# Nanobody mutations at a helix and strand site on ClpS

This site on the ATP-dependent Clp protease adaptor ClpS from Sciscionella posed a mixed chemical problem. Aromatic and aliphatic side chains on a helix and its neighboring loop offered nonpolar surface, while an adjacent strand offered backbone groups for hydrogen bonding, with charged residues close by. A binder had to cover the former and still find partners for any polar groups it buried.

Target sequence: MVRLSLISDDVNASEAVAYALHRVFGWSEGIAASYARRAHADGSVELGSYPERGEAEELAARLLAFGMLARITPEEATDA

Starting nanobody (VHH, 126 residues): QVQLVESGGGLVQAGDSLRLSCAASGRTSSIKAMAWFRQAPGKEREFVAAIEFVDDSTYYADSVRGRFTISKDNAKNTVNLRMNSLKSEDTAIYYCAASGIPMSELIPRPERYYYWGQGTQVTVSS

Modelled complex:
Amino acid sequence: MVRLSLISDDVNASEAVAYALHRVFGWSEGIAASYARRAHADGSVELGSYPERGEAEELAARLLAFGMLARITPEEATDA
Amino acid sequence: QVQLVESGGGLVQAGDSLRLSCAASGRTSSIKAMAWFRQAPGKEREFVAAIEFVDDSTYYADSVRGRFTISKDNAKNTVNLRMNSLKSEDTAIYYCAASGIPMSELIPRPERYYYWGQGTQVTVSS
Repeated sequence: MVRLSLISDDVNASEAVAYALHRVFGWSEGIAASYARRAHADGSVELGSYPERGEAEELAARLLAFGMLARITPEEATDA
Repeated sequence: QVQLVESGGGLVQAGDSLRLSCAASGRTSSIKAMAWFRQAPGKEREFVAAIEFVDDSTYYADSVRGRFTISKDNAKNTVNLRMNSLKSEDTAIYYCAASGIPMSELIPRPERYYYWGQGTQVTVSS
């Protein structure tokens, strides 16, 4: 499993982020807006967990085409 | 690593109500959506209902719309399916499923749900 996260920056307005998420993932307008607001508030937001790194890399590339930065990190088995 | 445990199945008569529960444990913070699927003998597994965790949006198959209600109890990491006005056609094994990705605008597909419960039998007699 890998985790895909969107990294917020000062350049992109929340509405632009929501549009990119809607276009890349096919999420509803409301769901995309919810994630965009969380990215703005927290500096980043987790978009999802994917079984294969290749799928996450393809989605990150699509986000980059909209000017959105993404990070892919391994999901570790550690737990408190 | 998420574990899902269904409960609440059983034998009821047509017209009765039944409530299924699905308790999630493990790394539940990674869950983006949970759903119920069902499978009748000799048929393919079909979507029943789903809930998005980001905004609590709910989705229903046409065959159950207006009769079934999915809800989430955040305090218990539990998703419930209240089934009203049960029909013999509702007889099936009901499976709870969880996904690490939000639902798309596309038809919900079992392949996008990474974690599955063992299933609970619901039998509706006439």

Residues are numbered sequentially along each chain, not by an antibody scheme. All structures and outcomes here were computed, and none was measured in an assay.

At the start, the nanobody's CDR2 lay against target helix residues I31, S34, Y35 and R38. CDR1 reached target E46, and CDR3 spanned target W27 and the strand from G48 to Y50. Each variant was compared with the parent sequence, meaning the best design up to that point. Mutations always refer to the nanobody.

## CDR3 and the target strand

The variant with I101L and S104T, both in CDR3, was a poorer predicted binder. I101 had rested on target G48 and Y50, while S104 only grazed target F25, G26 and W27. Leucine moves the side-chain branch outward and threonine adds a methyl group, but the variant had no dependable binding pose in which to judge either change.

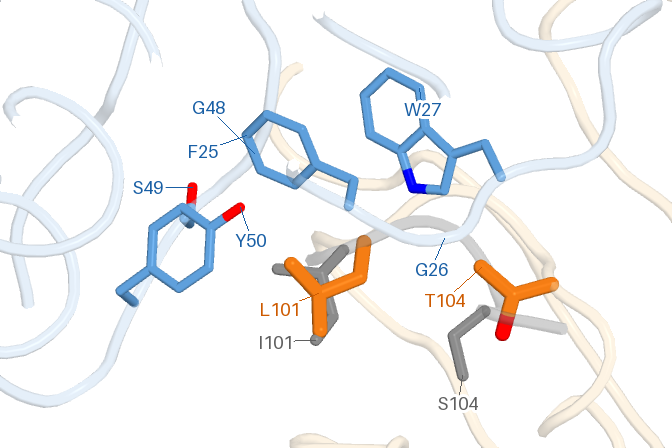
I101L and S104T near target F25 to W27 and G48 to Y50, with old side chains in gray, new ones in orange and target residues in blue. In every panel, a dashed line is a polar contact in that particular model; the text goes by what most predictions agree on, which may be fewer bonds.

Predicted affinity fell with the CDR3 pair G100H and M103N. G100 had formed a backbone-to-backbone hydrogen bond with target S49, and M103 had brushed target W27. Both replacements brought polar side chains, which cost energy to bury without partners. That explanation stayed tentative because the complex could not be modelled reliably.

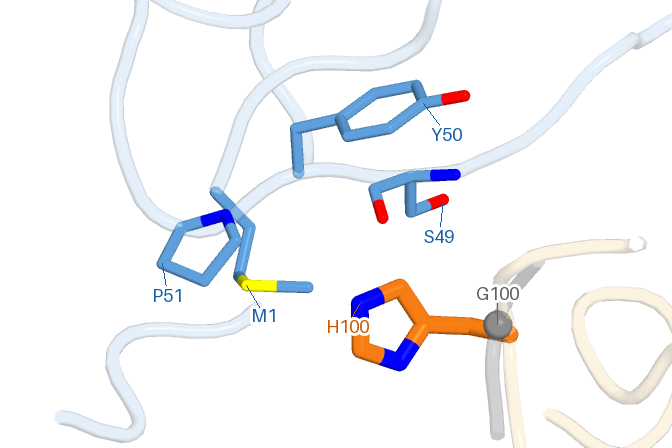
G100H beside target M1, S49, Y50 and P51.

E52Q in CDR2 with P102F in CDR3 was predicted to diminish binding. E52 had leaned on target I31, and P102 had sat against the rings of target W27 and Y35. Proline both stiffens a loop and presents a compact nonpolar face, so a bulkier phenylalanine may have fitted badly. With no settled pose, the loss of charge at 52 remained equally open as a cause.

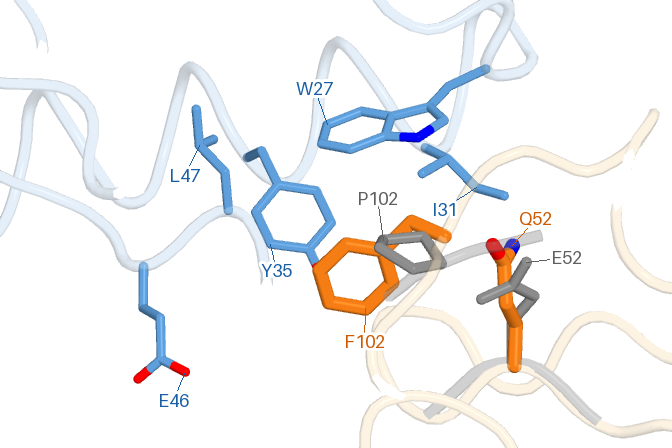
P102F and E52Q laid onto the earlier pose, with target W27, I31, Y35, E46 and L47.

## Contacts around the rim

Combining K32N in CDR1 with S104M in CDR3 gave a poorer predicted binder. K32 had lain against target E46 and formed a salt bridge with it. Asparagine is shorter and neutral, while methionine added bulk at the lightly engaged position 104. The variant's placement on the target was uncertain.

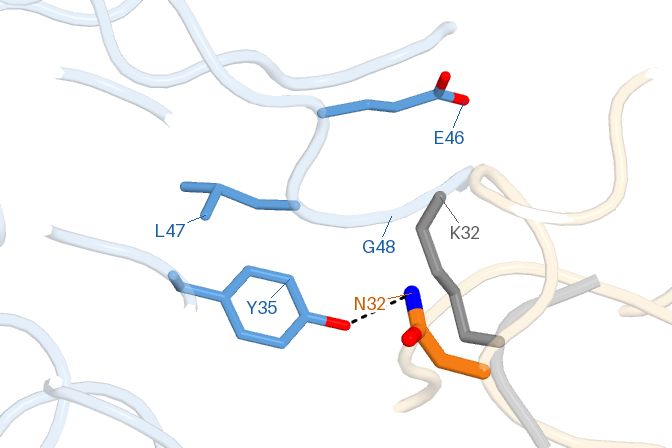
K32N beside target Y35, E46, L47 and G48.

With E105Y and Y114H in CDR3, predicted affinity fell. E105 had made no lasting target contact, whereas Y114 had covered target M1 and P51 and hydrogen-bonded to the backbone of target S49. Histidine lacks tyrosine's reach, but no clear pose emerged to show whether this mattered.

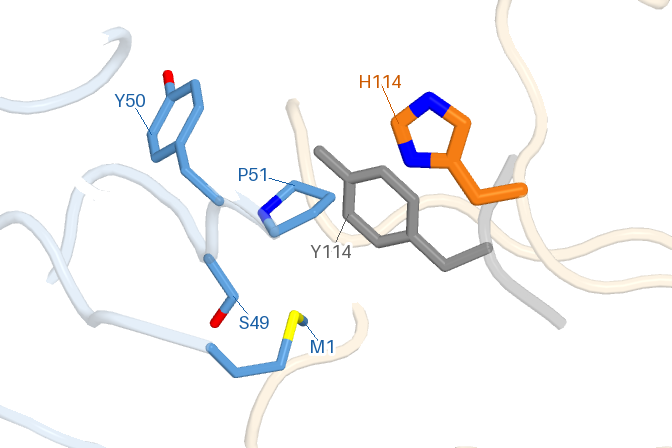
Y114H near target M1, S49, Y50 and P51.

The CDR3 mutations E105R and Y115F were also predicted to diminish binding. One reversed a charge that had no regular partner on the target, and the other removed a hydroxyl from a ring that only skimmed target M1. Those sparse contacts did not explain the result, and the new pose was unresolved.

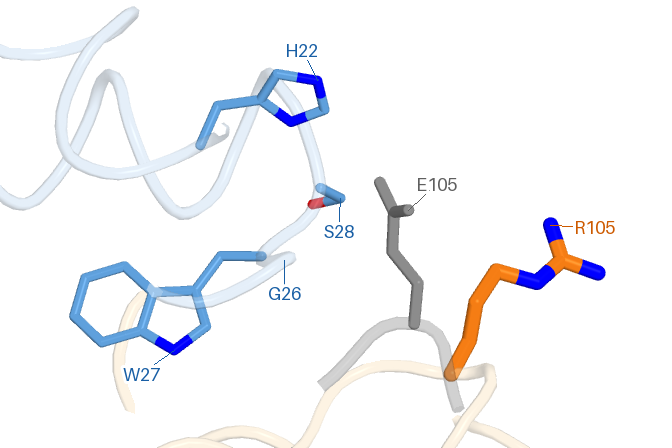
E105R laid onto the earlier pose, near target H22, G26, W27 and S28.

G100E with R112V, again in CDR3, made a poorer predicted binder. Glutamate put a negative charge at the backbone contact with target S49, and valine could not continue the salt bridge from R112 to target E55. The model found no trustworthy arrangement for the pair.

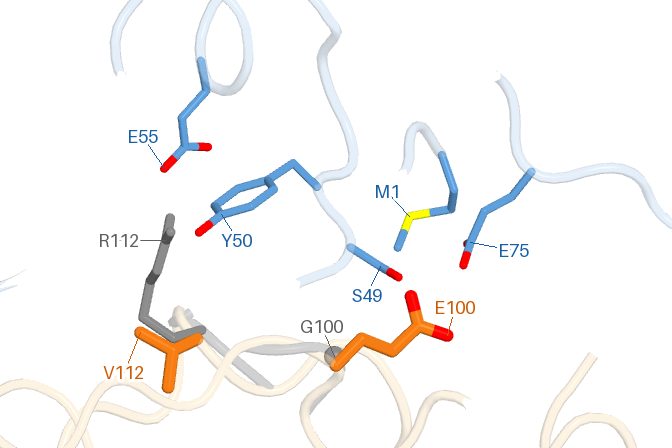
G100E and R112V laid onto the earlier pose, with target M1, S49, Y50, E55 and E75.

Predicted affinity dropped when R27E in CDR1 accompanied R112K in CDR3. R27 had been in slight contact with target E76, T78 and D79, an acidic stretch that might repel glutamate. Lysine retained the charge that R112 had offered target E55, with different geometry. No reliable pose was obtained, and none of the mutations so far was kept.

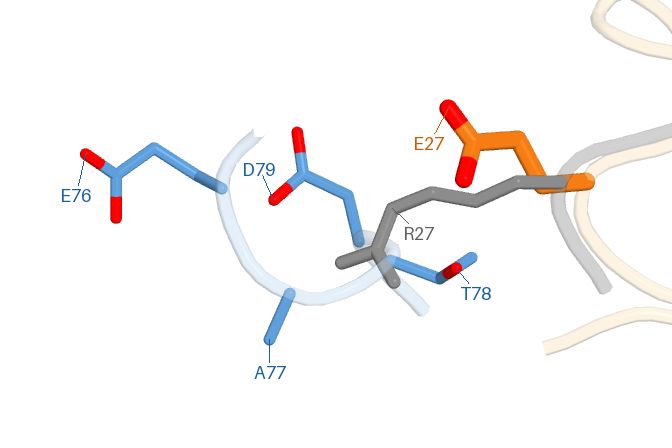
R27E beside target E76, A77, T78 and D79.

## The strand edge and the helix face

The CDR3 variant with G100L and I101T was a better predicted binder. L100 preserved the backbone hydrogen bond to target S49 and added side-chain contact with target M1 and S49, which glycine could not supply. The smaller T101 stayed on target Y50 but left G48. Elsewhere, the salt bridge from R112 to target E55 and the hydrogen bond from Y114 to target S49 were lost, so the new nonpolar cover plausibly outweighed those polar links. Both mutations entered the parent sequence.

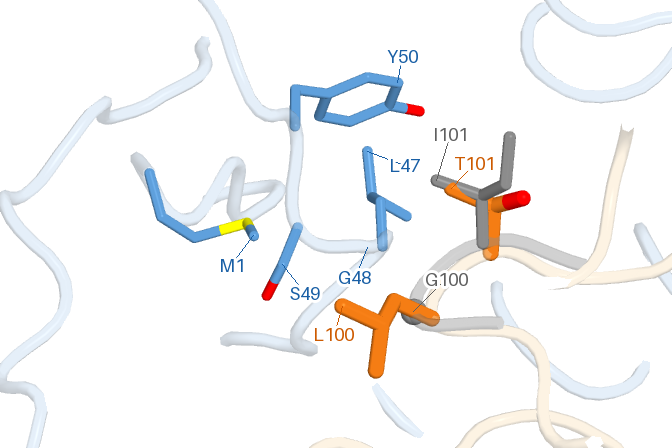
G100L and I101T with target M1 and L47 to Y50.

K32R in CDR1 with S57P in CDR2 was predicted to diminish binding sharply. Arginine kept the charge with which K32 had paired with target E46, but in a larger group. S57 had made only glancing contact with target I31, yet proline there could have distorted the CDR2 backbone. The complex was too uncertain to distinguish these possibilities.

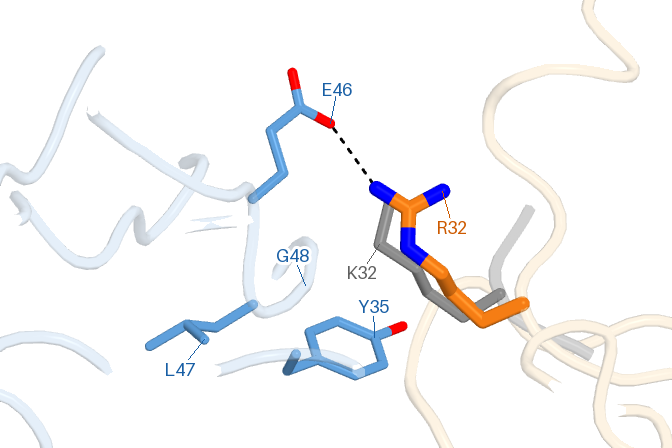
K32R beside target Y35, E46, L47 and G48.

Predicted affinity fell steeply with S30G in CDR1 plus E52A and D55S in CDR2. S30 had lightly touched target E46, S49 and E75, E52 had rested on target I31, and D55 had skimmed target G30, I31 and S34. All three side chains became smaller, which may have thinned the interface or loosened the loops. No definite pose remained.

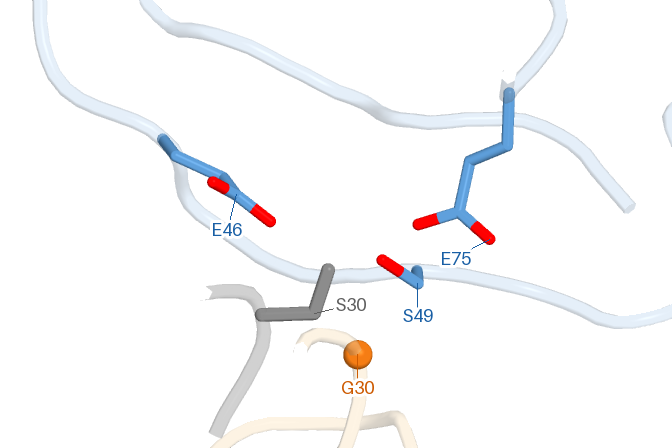
S30G near target E46, S49 and E75.

K32H, V54I and M103F, one in each CDR, were together predicted to boost binding. H32 gave up the salt bridge to target E46, but hydrogen-bonded to target Y35 and nestled against Y35, E46, L47 and G48. Its polar ring seemed well suited to this junction of helix and strand. I54 covered target I31, S34, Y35 and R38 as valine had, though without the backbone hydrogen bond to R38. F103, like methionine, merely brushed target W27. The contacts changed most at 32, but no mutation was tested alone, and all three were carried forward.

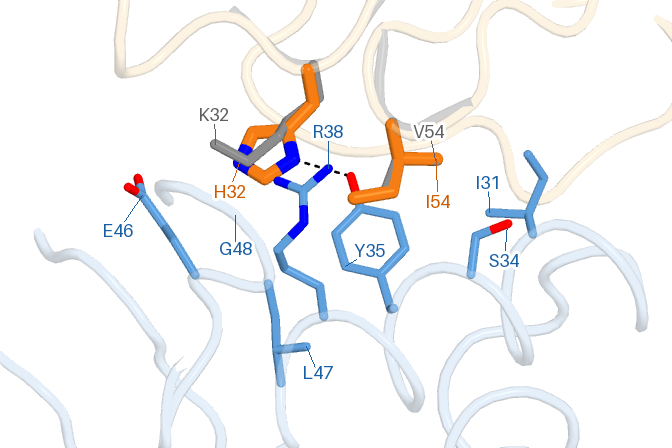
V54I and K32H with target I31, S34, Y35, R38 and E46 to G48.

I54Y in CDR2 with P102L in CDR3 produced a much poorer predicted binder. I54 had fitted against the target helix, and P102 against target W27 and Y35. Enlarging both may have crowded the surface around Y35, and replacing proline also freed the CDR3 backbone. The variant could not be placed with any certainty.

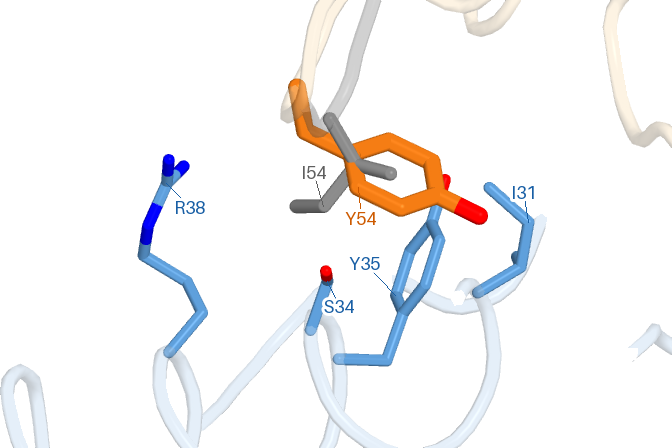
I54Y laid onto the earlier pose, against target I31, S34, Y35 and R38.

With D55S in CDR2 and S104R in CDR3, predicted affinity declined. In this parent sequence, D55 lay on target S34 and hydrogen-bonded to it, whereas S55 rested on target I31 instead. R104 made closer contact with target G26 than serine had. Nanobody E52 gained contact and a hydrogen bond with target Y35, while I54 lost touch with target R38. The new contacts apparently did not compensate for the lost ones.

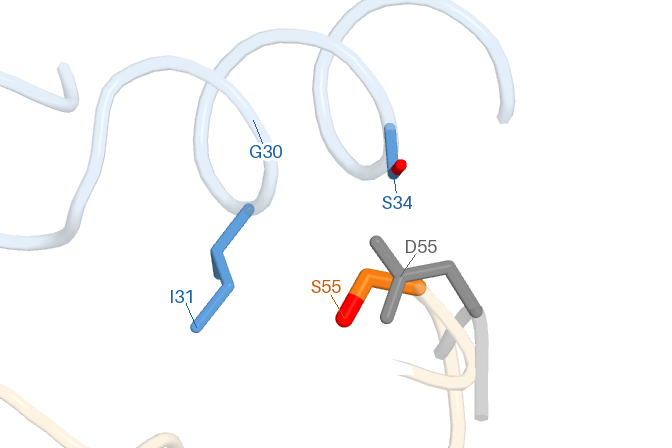
D55S beside target G30, I31 and S34.

## The target's terminal residues and flanking loop

The pairing of E52D in CDR2 and Y114W in CDR3 was a far poorer predicted binder. Aspartate shortened the side chain that had reached target I31, and tryptophan enlarged the ring that lay on target M1. Lost reach or crowding could have contributed, but there was no usable pose to check.

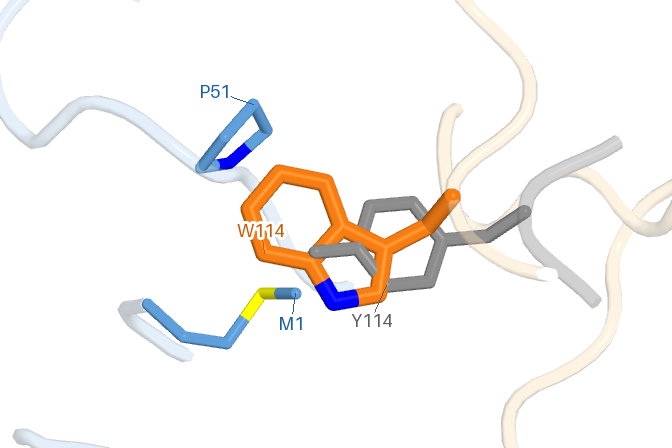
Y114W near target M1 and P51.

S57T in CDR2 with F103P and S104A in CDR3 was predicted to diminish binding. T57 and A104 kept the faint contacts of the serines, with target I31 and target F25 to W27 respectively. P103 lost even the light touch on target W27. Nanobody R27 gained contact with target E75, and T101 with target G48, so the contacts alone explained little. A second proline directly after P102 may have constrained the loop unfavorably.

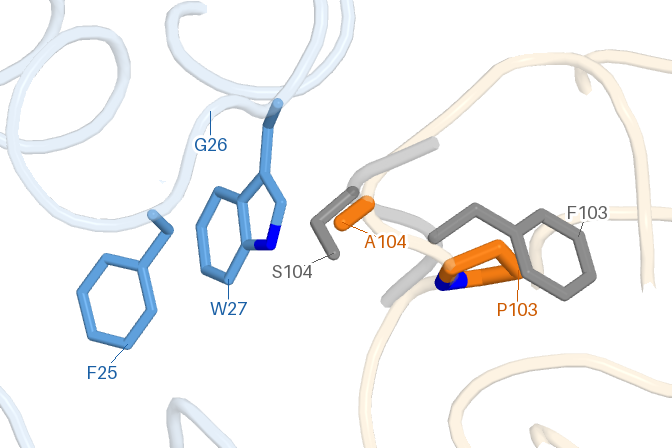
F103P and S104A beside target F25, G26 and W27.

Predicted affinity rose with S29A in CDR1 and Y114N in CDR3. A29 grazed target E46 just as serine had. N114 retained only slight contact with target M1, where tyrosine had pressed against it, and a salt bridge between nanobody R27 and target E75 disappeared. These losses did not account for the improvement, although they suggested that the ring at 114 was by then dispensable. Both mutations joined the parent sequence.

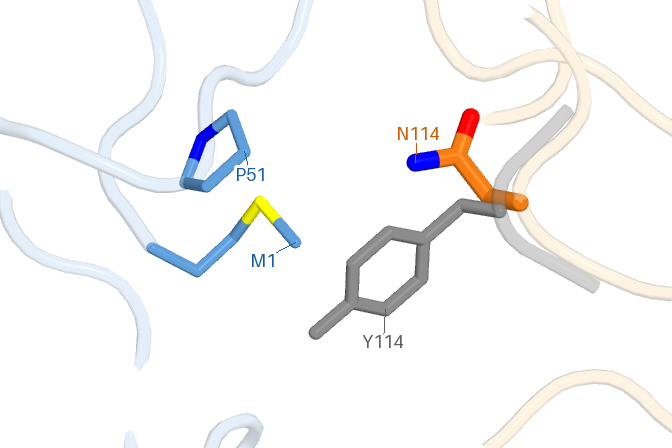
Y114N near target M1 and P51.

R27T in CDR1 with S104R in CDR3 left predicted affinity about the same. R27 had sat near the like charge of target R3, and threonine removed that proximity without making a regular contact of its own. R104 skimmed target F25 to W27 as serine had. Its tolerance here hinted that D55S had been the costly partner in the earlier pairing, although the backgrounds differed. The parent sequence was retained.

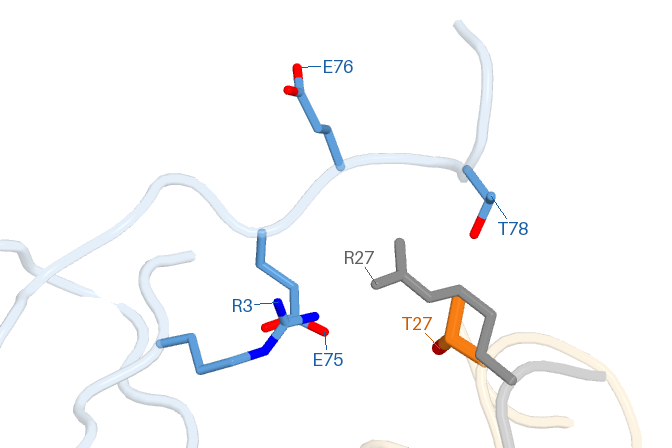
R27T near target R3, E75, E76 and T78.

The variant with R27M in CDR1 and L100R in CDR3 was a poorer predicted binder. M27 exchanged the closeness to target R3 for contact with target E75. R100 kept leucine's contacts with target M1 and S49, including the backbone hydrogen bond. A charged group may have suited the methionine surface less well, but the contacts did not settle the cause, and neither mutation was kept.

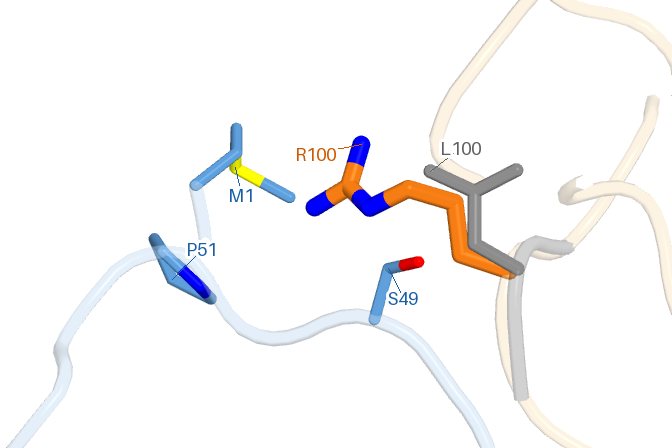
L100R beside target M1, S49 and P51.

## The assembled interface

The best design carried S29A, K32H, V54I, G100L, I101T, M103F and Y114N. It was a far better predicted binder than the starting nanobody, although its modelled interface was only moderately certain.

Final sequence: QVQLVESGGGLVQAGDSLRLSCAASGRTASIHAMAWFRQAPGKEREFVAAIEFIDDSTYYADSVRGRFTISKDNAKNTVNLRMNSLKSEDTAIYYCAASLTPFSELIPRPERYNYWGQGTQVTVSS

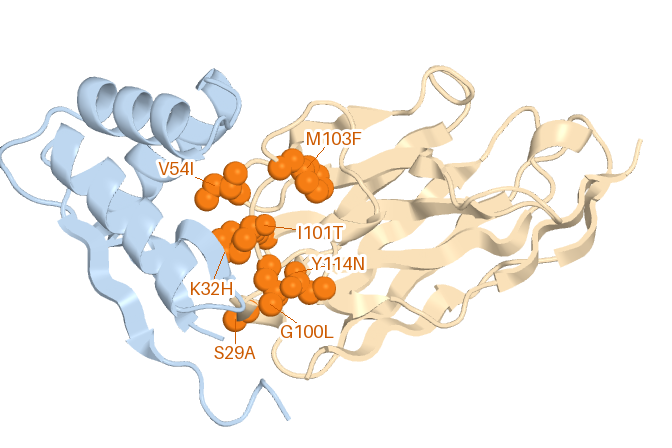
The whole final complex, with the target in pale blue, the nanobody in pale orange and side chains that differ from the start as orange spheres.

Because mutations always came in groups, the preferences at single positions remained inferences. Along the target strand, the predictions favored a nonpolar leucine at nanobody position 100, covering target M1 while its backbone bonded to S49, followed by a small threonine on target Y50. Around target Y35, they favored a hydrogen-bonding histidine ring at 32 and a compact proline at 102, which also met target W27. On the helix, they favored a branched aliphatic residue at 54, glutamate at 52 against target I31, and aspartate at 55 as a partner for target S34.

The predictions argued against combinations that put charge at 100, enlarged 54 or 102 beyond those residues, shortened 52 or 55, or introduced proline at 57 or 103. Salt bridges to target E46, E55 and E75 were each lost in a variant with better predicted binding. Overall, the models favored close packing and well-placed hydrogen bonds across the helix and strand over charge pairing at the rim.